Reading a minibinder interface on the ribonuclease P protein

The surface this binder covers is a stretch of beta sheet bordered by helices and loops, where nonpolar side chains lie among lysines and arginines. It belongs to the ribonuclease P protein component from Lacihabitans. The binder is a helical miniprotein of 80 residues.

Target sequence: MYTSVNKKDSFGKKERIKSKKVISALFDRTSANNHSFLIYPYKVIYLTEKTETELASHFPQVLISVSKRKFKNATDRNTIKRRTKEAYRLNKIYFPQVMSLALVYVANEILDYLVLEKAMKSVLGRLEKETR

Starting binder: DEQEELKERLADEYSAILIKRLSKYSPKEARRKRAFYYSFFERKVKSTPLNEESKEEILDFIDAVMDLFLEFLEEEEEED

In silico complex, binder last:
Amino acid sequence: MYTSVNKKDSFGKKERIKSKKVISALFDRTSANNHSFLIYPYKVIYLTEKTETELASHFPQVLISVSKRKFKNATDRNTIKRRTKEAYRLNKIYFPQVMSLALVYVANEILDYLVLEKAMKSVLGRLEKETR
Amino acid sequence: DEQEELKERLADEYSAILIKRLSKYSPKEARRKRAFYYSFFERKVKSTPLNEESKEEILDFIDAVMDLFLEFLEEEEEED
Repeated sequence: MYTSVNKKDSFGKKERIKSKKVISALFDRTSANNHSFLIYPYKVIYLTEKTETELASHFPQVLISVSKRKFKNATDRNTIKRRTKEAYRLNKIYFPQVMSLALVYVANEILDYLVLEKAMKSVLGRLEKETR
Repeated sequence: DEQEELKERLADEYSAILIKRLSKYSPKEARRKRAFYYSFFERKVKSTPLNEESKEEILDFIDAVMDLFLEFLEEEEEED
């Protein structure tokens, strides 16, 4: 247990700045390292990084978003996220140049796993082609 | 053509503004600001010459960016 009750900004501020830089880079439209494309039902946004860092040897961090406006039931959103994570895990390949990968689910209904997996294979194939 | 280019440009601009604004807050404060910034961008999108389908797409994208940003910050703090 950490008991430093008056350190309101020190710990969270450092972690927030690091995370903010990653998230900001992921959505910074002026960066040559920010890329996006659409392969239904996914809008794909990814951040590339120089390959000479030790962090470039890790798998990309995968972030998945499902609209609360379209899917008000948390169980439904979690189902879509789990199916998407499973399709990614079963078909992923190494992307040493991809630091972060965001998958935005844009369909208006919960699609069957096989549909999601076909789309995921296309997403990963395009990522491989674009990041060689 | 012109509609698609405007839609993509505005989606990029609005998401960049959103992240910049939310980055000023702690994760808990940013979560409290979600409804405010959604309404802010809803008003900006309403004033554009885009068709209703494109406006809805931008707002869905803004909502998704809010989810990603807030979820990412919470996971970093909780270490789960």

Every structure and outcome here is computed rather than measured, with each effect reflecting how a model rates the predicted interface. Each candidate is made from the parent sequence, meaning the best design so far, and compared with it. Swaps are always in the binder.

The model cannot place the starting binder with confidence, so its Glu77, in the third helix, has no known partner. What does Glu77Ser do?

Prediction: The swap is tolerated but brings no gain. The placement stays uncertain, and the parent sequence is kept.

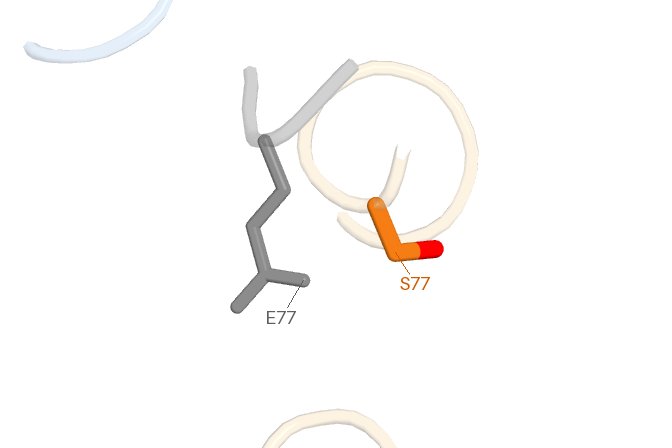
Glu77Ser, with the old binder overlaid on the new pose, the old side chain gray and the new one orange; target residues, blue in close-ups, are too distant to appear. Here and below, any dashes link polar atoms that lie close in one sampled model; the description keeps to bonds found in a majority of the models.

Binder Asp63 and Phe72, in the same helix, also lack reliable contacts. How do Asp63Ile and Phe72Leu fare together?

Prediction: This candidate comes out behind. With no trustworthy pose and both changes made at once, neither can be blamed.

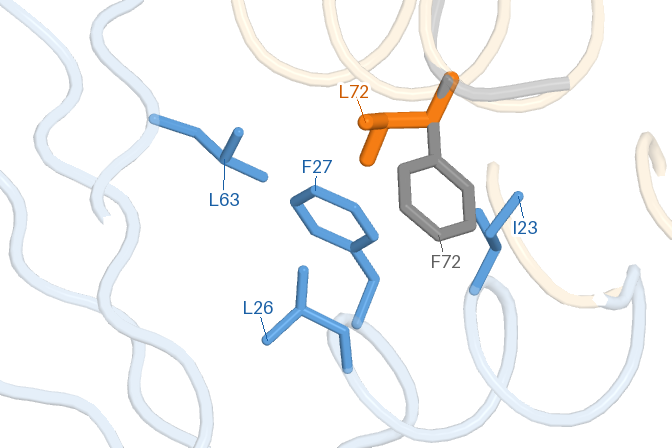
Phe72Leu near target Ile23, Leu26, Phe27 and Leu63, with the old binder overlaid on the new pose.

What if methionine replaces polar residues in the first and third helices, through Ser15Met and Asp63Met?

Prediction: The pair underperforms in silico. The binder remains unplaced, so contacts offer no explanation.

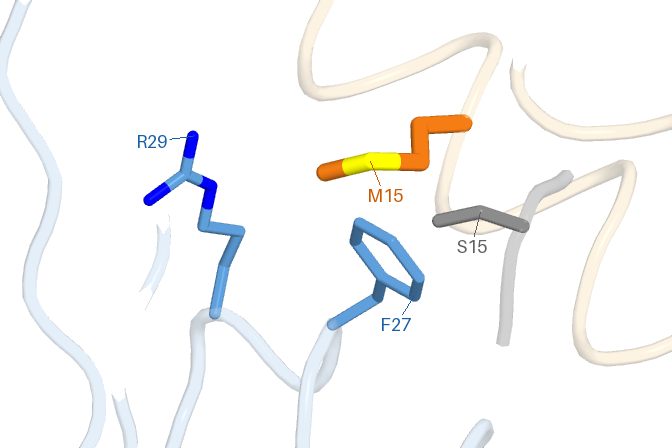
Ser15Met beside target Phe27 and Arg29.

Glu76Gly removes an acidic side chain late in the third helix. Does that matter?

Prediction: The candidate is about level with the parent sequence, and its docking is still unresolved.

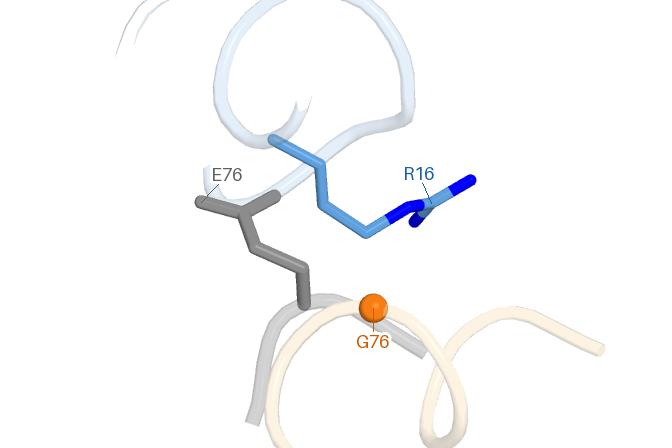
Glu76Gly near target Arg16, with the old binder overlaid on the new pose.

Proline tends to disrupt helices. What follows from Ala64Pro, in the middle of the third?

Prediction: Little changes. Since neither design docks convincingly, this says little about whether proline would suit a formed interface.

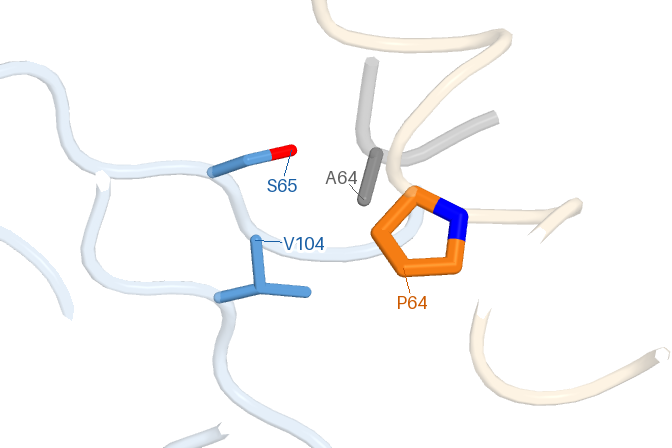
Ala64Pro beside target Ser65 and Val104.

Tyr25Phe takes the hydroxyl off an aromatic ring in a binder loop. Does the model respond?

Prediction: The swap is essentially neutral, and no clear binding mode emerges.

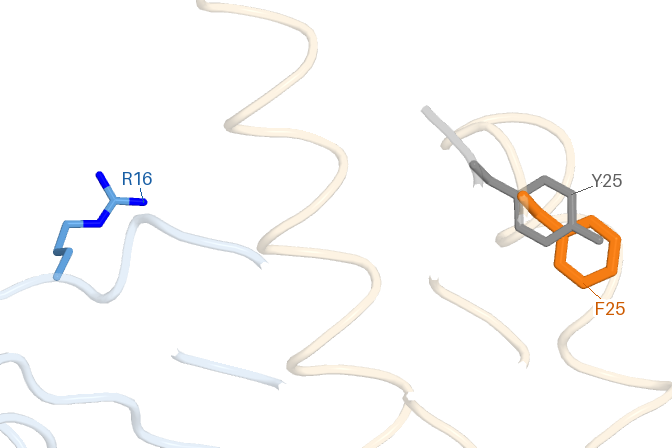
Tyr25Phe near target Arg16.

Asp63Asn keeps the side chain's shape while removing its charge. What is the effect?

Prediction: It is tolerated, though the pose is still in doubt. The starting design remains the parent sequence.

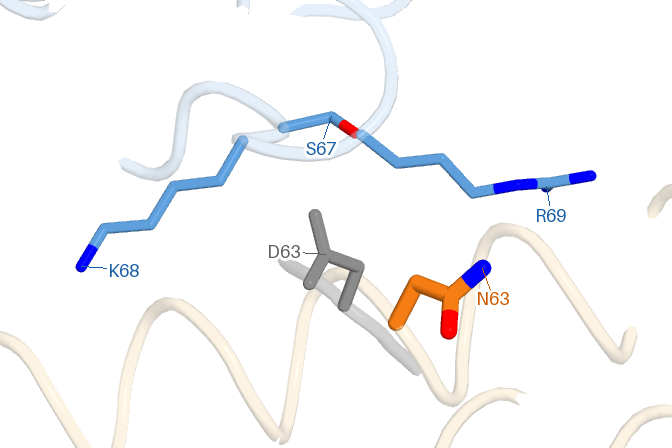
Asp63Asn beside target Ser67, Lys68 and Arg69.

Binder Leu68, in the third helix, has no assignable partners either. What happens when Leu68Met makes it longer and unbranched?

Prediction: This candidate comes out ahead, and the binder now takes a definite position. Its Met68 rests on target Ile23 and Phe27 from a helix and Leu63 and Ser65 from a strand. Flexible methionine may fit between these elements better than branched leucine. The swap is carried forward.

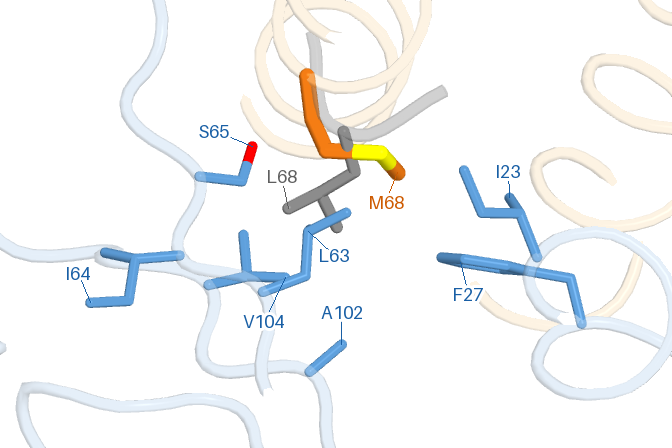
Leu68Met among target Ile23, Phe27, Leu63, Ser65, Ala102 and Val104.

Binder Glu8, in the first helix, only grazes target Lys43. What comes of shortening it with Glu8Asp?

Prediction: There is no real difference, and glutamate stays. The aspartate brushes target Leu38 and Lys43. Elsewhere, binder Arg34 is no longer near the similarly charged target Lys68, without evident benefit.

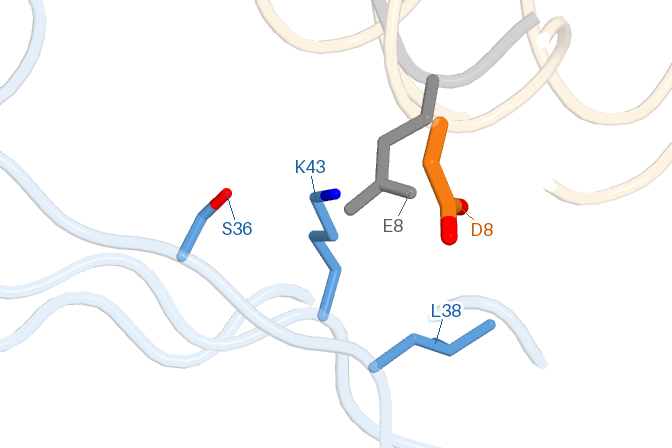
Glu8Asp beside target Ser36, Leu38 and Lys43.

Binder Leu73, in the third helix, makes glancing contact with target Lys20. How does the smaller, more polar side chain of Leu73Thr do?

Prediction: The candidate is far more likely to bind, by the model, and becomes the parent sequence. Thr73 itself still only skims target Lys20, but binder Met68 gains contact with target Ala102, and binder Phe72 with target Leu63. Less bulk here may let the helix settle against the sheet, an indirect effect that the local contact would not reveal.

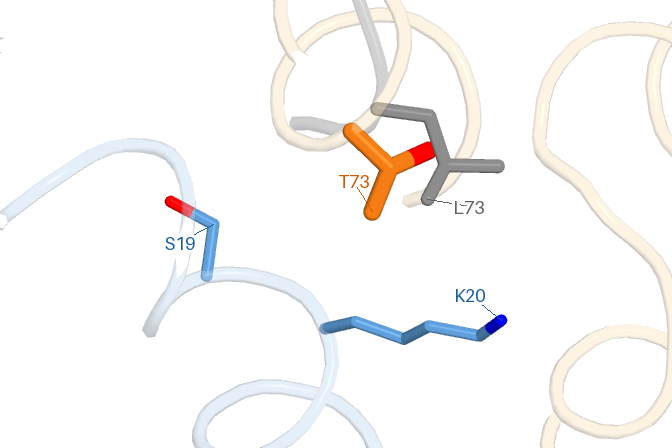
Leu73Thr near target Ser19 and Lys20, with the old binder overlaid on the new pose.

In this parent sequence, Glu8 forms a salt bridge with target Lys43, while Glu78 in the binder's tail has no lasting partner. What do Glu8Gln and Glu78Asp do together?

Prediction: They are expected to improve binding, and both are kept. Gln8 hydrogen bonds to target Lys43 and lies against target Leu38. Binder Asp12 gains a hydrogen bond to target Ser36 and binder Phe61 meets target Ile45, while binder Leu59 leaves target Arg69. A neutral amide may suit this partly nonpolar spot, though neither swap was tested alone.

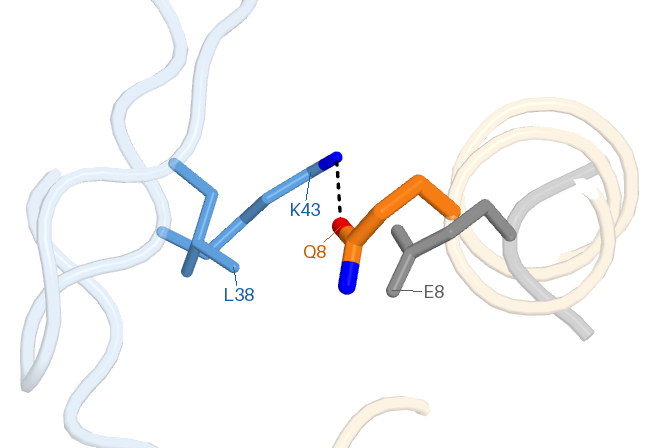
Glu8Gln beside target Leu38 and Lys43.

Binder Leu59, in the third helix, now scarcely reaches target Arg69. What does an aromatic ring offer through Leu59Phe?

Prediction: The swap is modelled as damaging and is dropped. The ring makes the same marginal contact, so the contacts do not explain the decline.

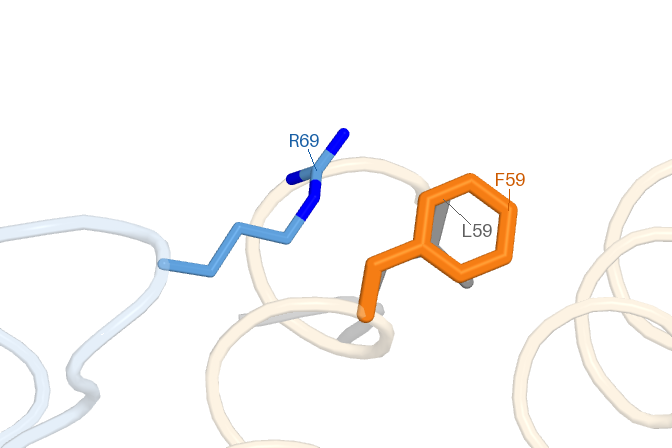
Leu59Phe near target Arg69.

Binder Ala64 sits against target Ser67 and shares a backbone hydrogen bond with target Ser65. How does Ala64Thr, which adds a branch and a hydroxyl, compare?

Prediction: It falls far behind. Thr64 touches target Ser67 and Val104, but the hydrogen bond is gone and the binder shifts. Target Arg69 loses its salt bridges to binder Glu56 and Asp60 and its packing with binder Tyr38. Once the helix is docked, as it was not when proline was tried, there seems to be little spare room here.

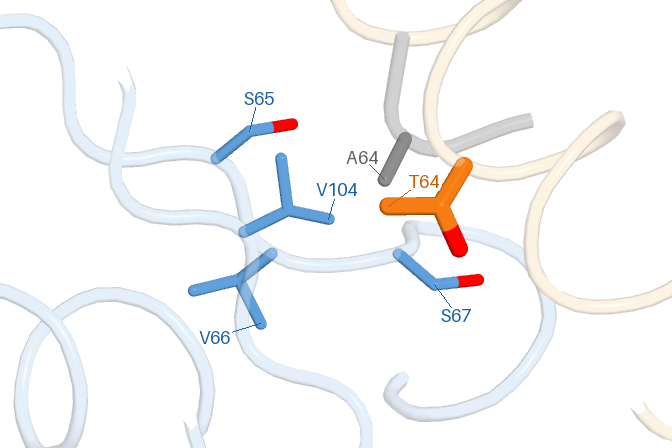
Ala64Thr beside target Ser65, Val66, Ser67 and Val104.

Binder Met68 nestles among target Phe27, Leu63, Ser65 and Ala102. What happens with Met68Tyr?

Prediction: The candidate is much less likely to bind, by the model, which can no longer place it reliably. A rigid ring with a polar tip probably fits this largely nonpolar hollow poorly. Together with the leucine result, this suggests that shape and flexibility both matter. Methionine stays.

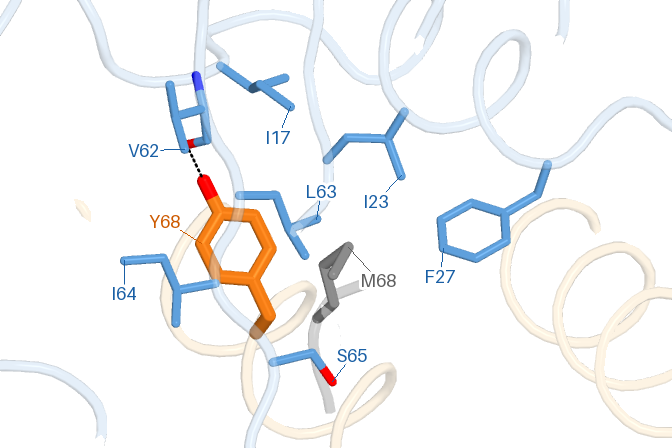
Met68Tyr among target Ile17, Ile23, Phe27, Leu63 and Ser65.

Binder Tyr38, in the second helix, lies against target Arg69 and hydrogen bonds to it. What is the result of Tyr38Leu?

Prediction: It outperforms the parent sequence in silico and replaces it. The new leucine has no persistent target contact, but binder Leu59 again leans on target Arg69, and binder Arg34 comes near the like charge of target Lys68. Perhaps the target arginine sits better against the third helix without the tyrosine, though the contacts give no clear reason.

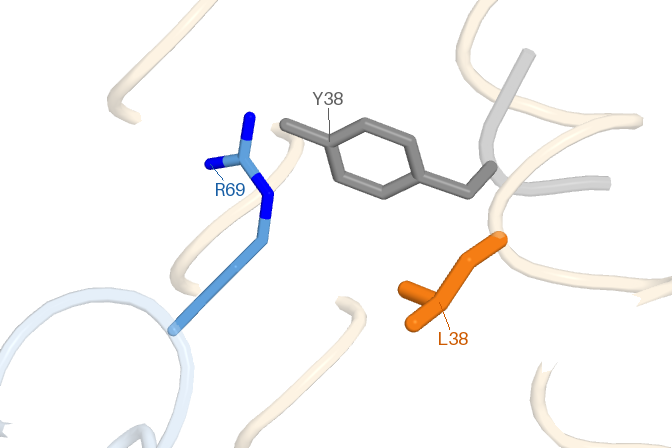
Tyr38Leu near target Arg69.

Binder Ala16, in the first helix, touches target Arg29, while binder Ser47, in the second, has no regular partner. What about Ala16Gly with Ser47Lys?

Prediction: The pair is tolerated, without an advantage that would carry it forward. Gly16 only brushes target Phe27 and Arg29, Lys47 finds no steady partner, and binder Met68 regains contact with target Phe27. Small losses and gains may cancel.

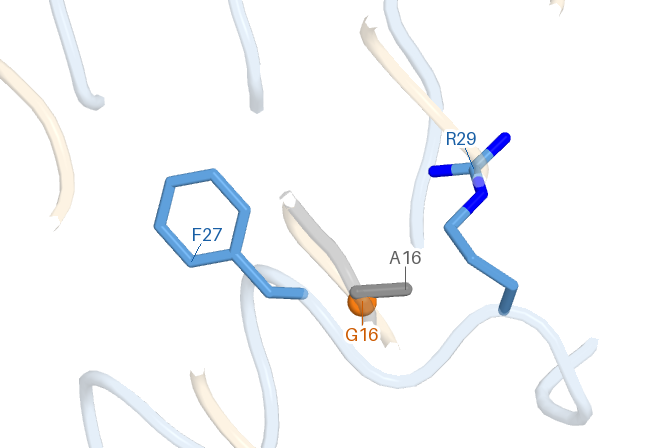
Ala16Gly beside target Phe27 and Arg29.

Binder Phe72 spreads across target Ser19, Val22, Ile23, Gln61 and Leu63. What does removing its ring with Phe72Ala do?

Prediction: The candidate finishes roughly even, and the parent sequence stands. Alanine reaches only target Ile23. The contacts do not explain why this costs so little, a reminder that a broadly packed residue need not be essential.

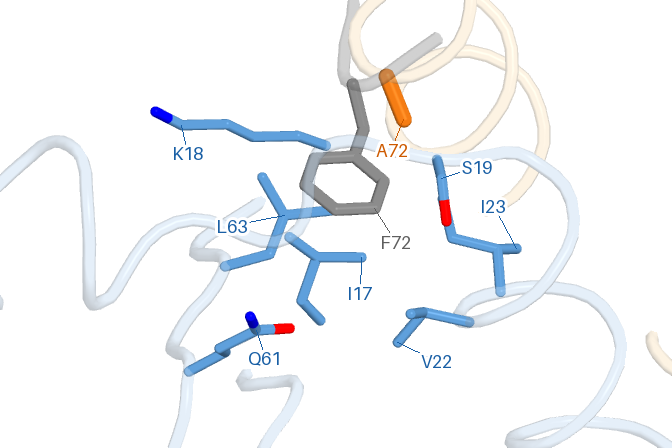
Phe72Ala among target Ser19, Val22, Ile23, Gln61 and Leu63.

Binder Ile19, in the first helix, meets target Ile23 and Phe27, and binder Phe61, in the third, covers target Lys43, Ile45 and Val104. How do Ile19Leu and Phe61Leu fare?

Prediction: Together they are expected to impair binding severely. Leu19 keeps only target Ile23, and Leu61 has no stable hold on the target. Binder Gln8 and Asp12 lose their bonds to target Lys43, and binder Ala16 leaves target Arg29. New salt bridges, from binder Asp12 to target Arg29 and binder Glu42 to target Arg69, do not compensate, nor does binder Met68 touching target Phe27. Lost nonpolar packing is a plausible cause, but the swaps cannot be judged separately.

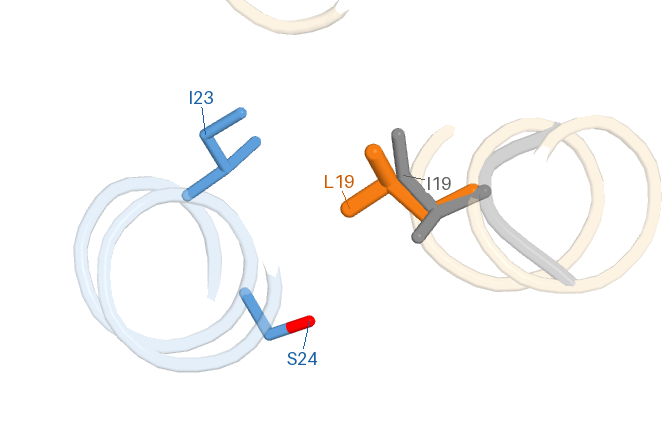
Ile19Leu near target Ile23 and Ser24, with the old binder overlaid on the new pose.

The best design overall is the Tyr38Leu candidate, which also carries Glu8Gln, Leu68Met, Leu73Thr and Glu78Asp. It comes out far ahead of the start in the prediction, with a confidently modelled interface.

Final binder: DEQEELKQRLADEYSAILIKRLSKYSPKEARRKRAFYLSFFERKVKSTPLNEESKEEILDFIDAVMDMFLEFTEEEEDED

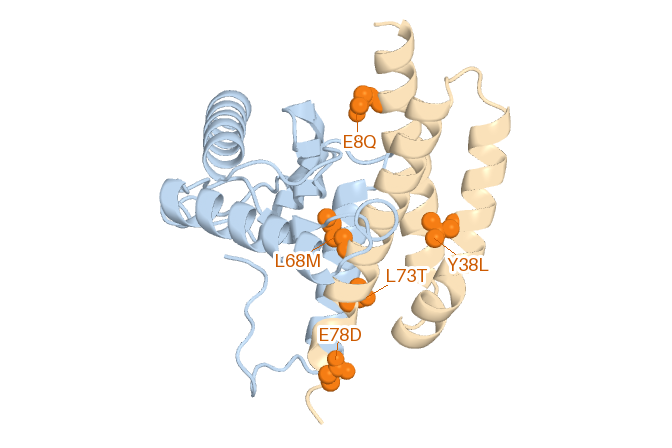
The whole final complex, with the target pale blue, the binder pale orange and side chains that differ from the start as orange spheres.

Against this target, the predictions favor a closely fitted nonpolar center. Binder position 68 does best with flexible methionine, against target Leu63, Ser65 and Ala102, and position 64 with small alanine, beside target Ser65 and Ser67. Binder Ile19, on target Ile23 and Phe27, and Phe61, on target Ile45 and Val104, are worth keeping, although they were only tested together. Threonine is strongly preferred to leucine at binder position 73, and leucine is preferred to tyrosine at 38, while the ring at 72 appears dispensable.

Around that center, the favored design meets the target's positive charges with acidic and polar side chains. Binder Gln8 and Asp12 engage target Lys43, binder Glu56 and Asp60 pair with target Arg69, and binder Asp67 and Glu71 pair with target Lys68 and Lys81, respectively. Binder Asp63 hydrogen bonds to the target loop from Ser67 to Arg69. Most of these polar roles are read from the modelled structure and were not tested by swaps. In the binder, the predictions argue against threonine at 64, aromatic rings at 59 or 68, and leucine at 19 and 61 together.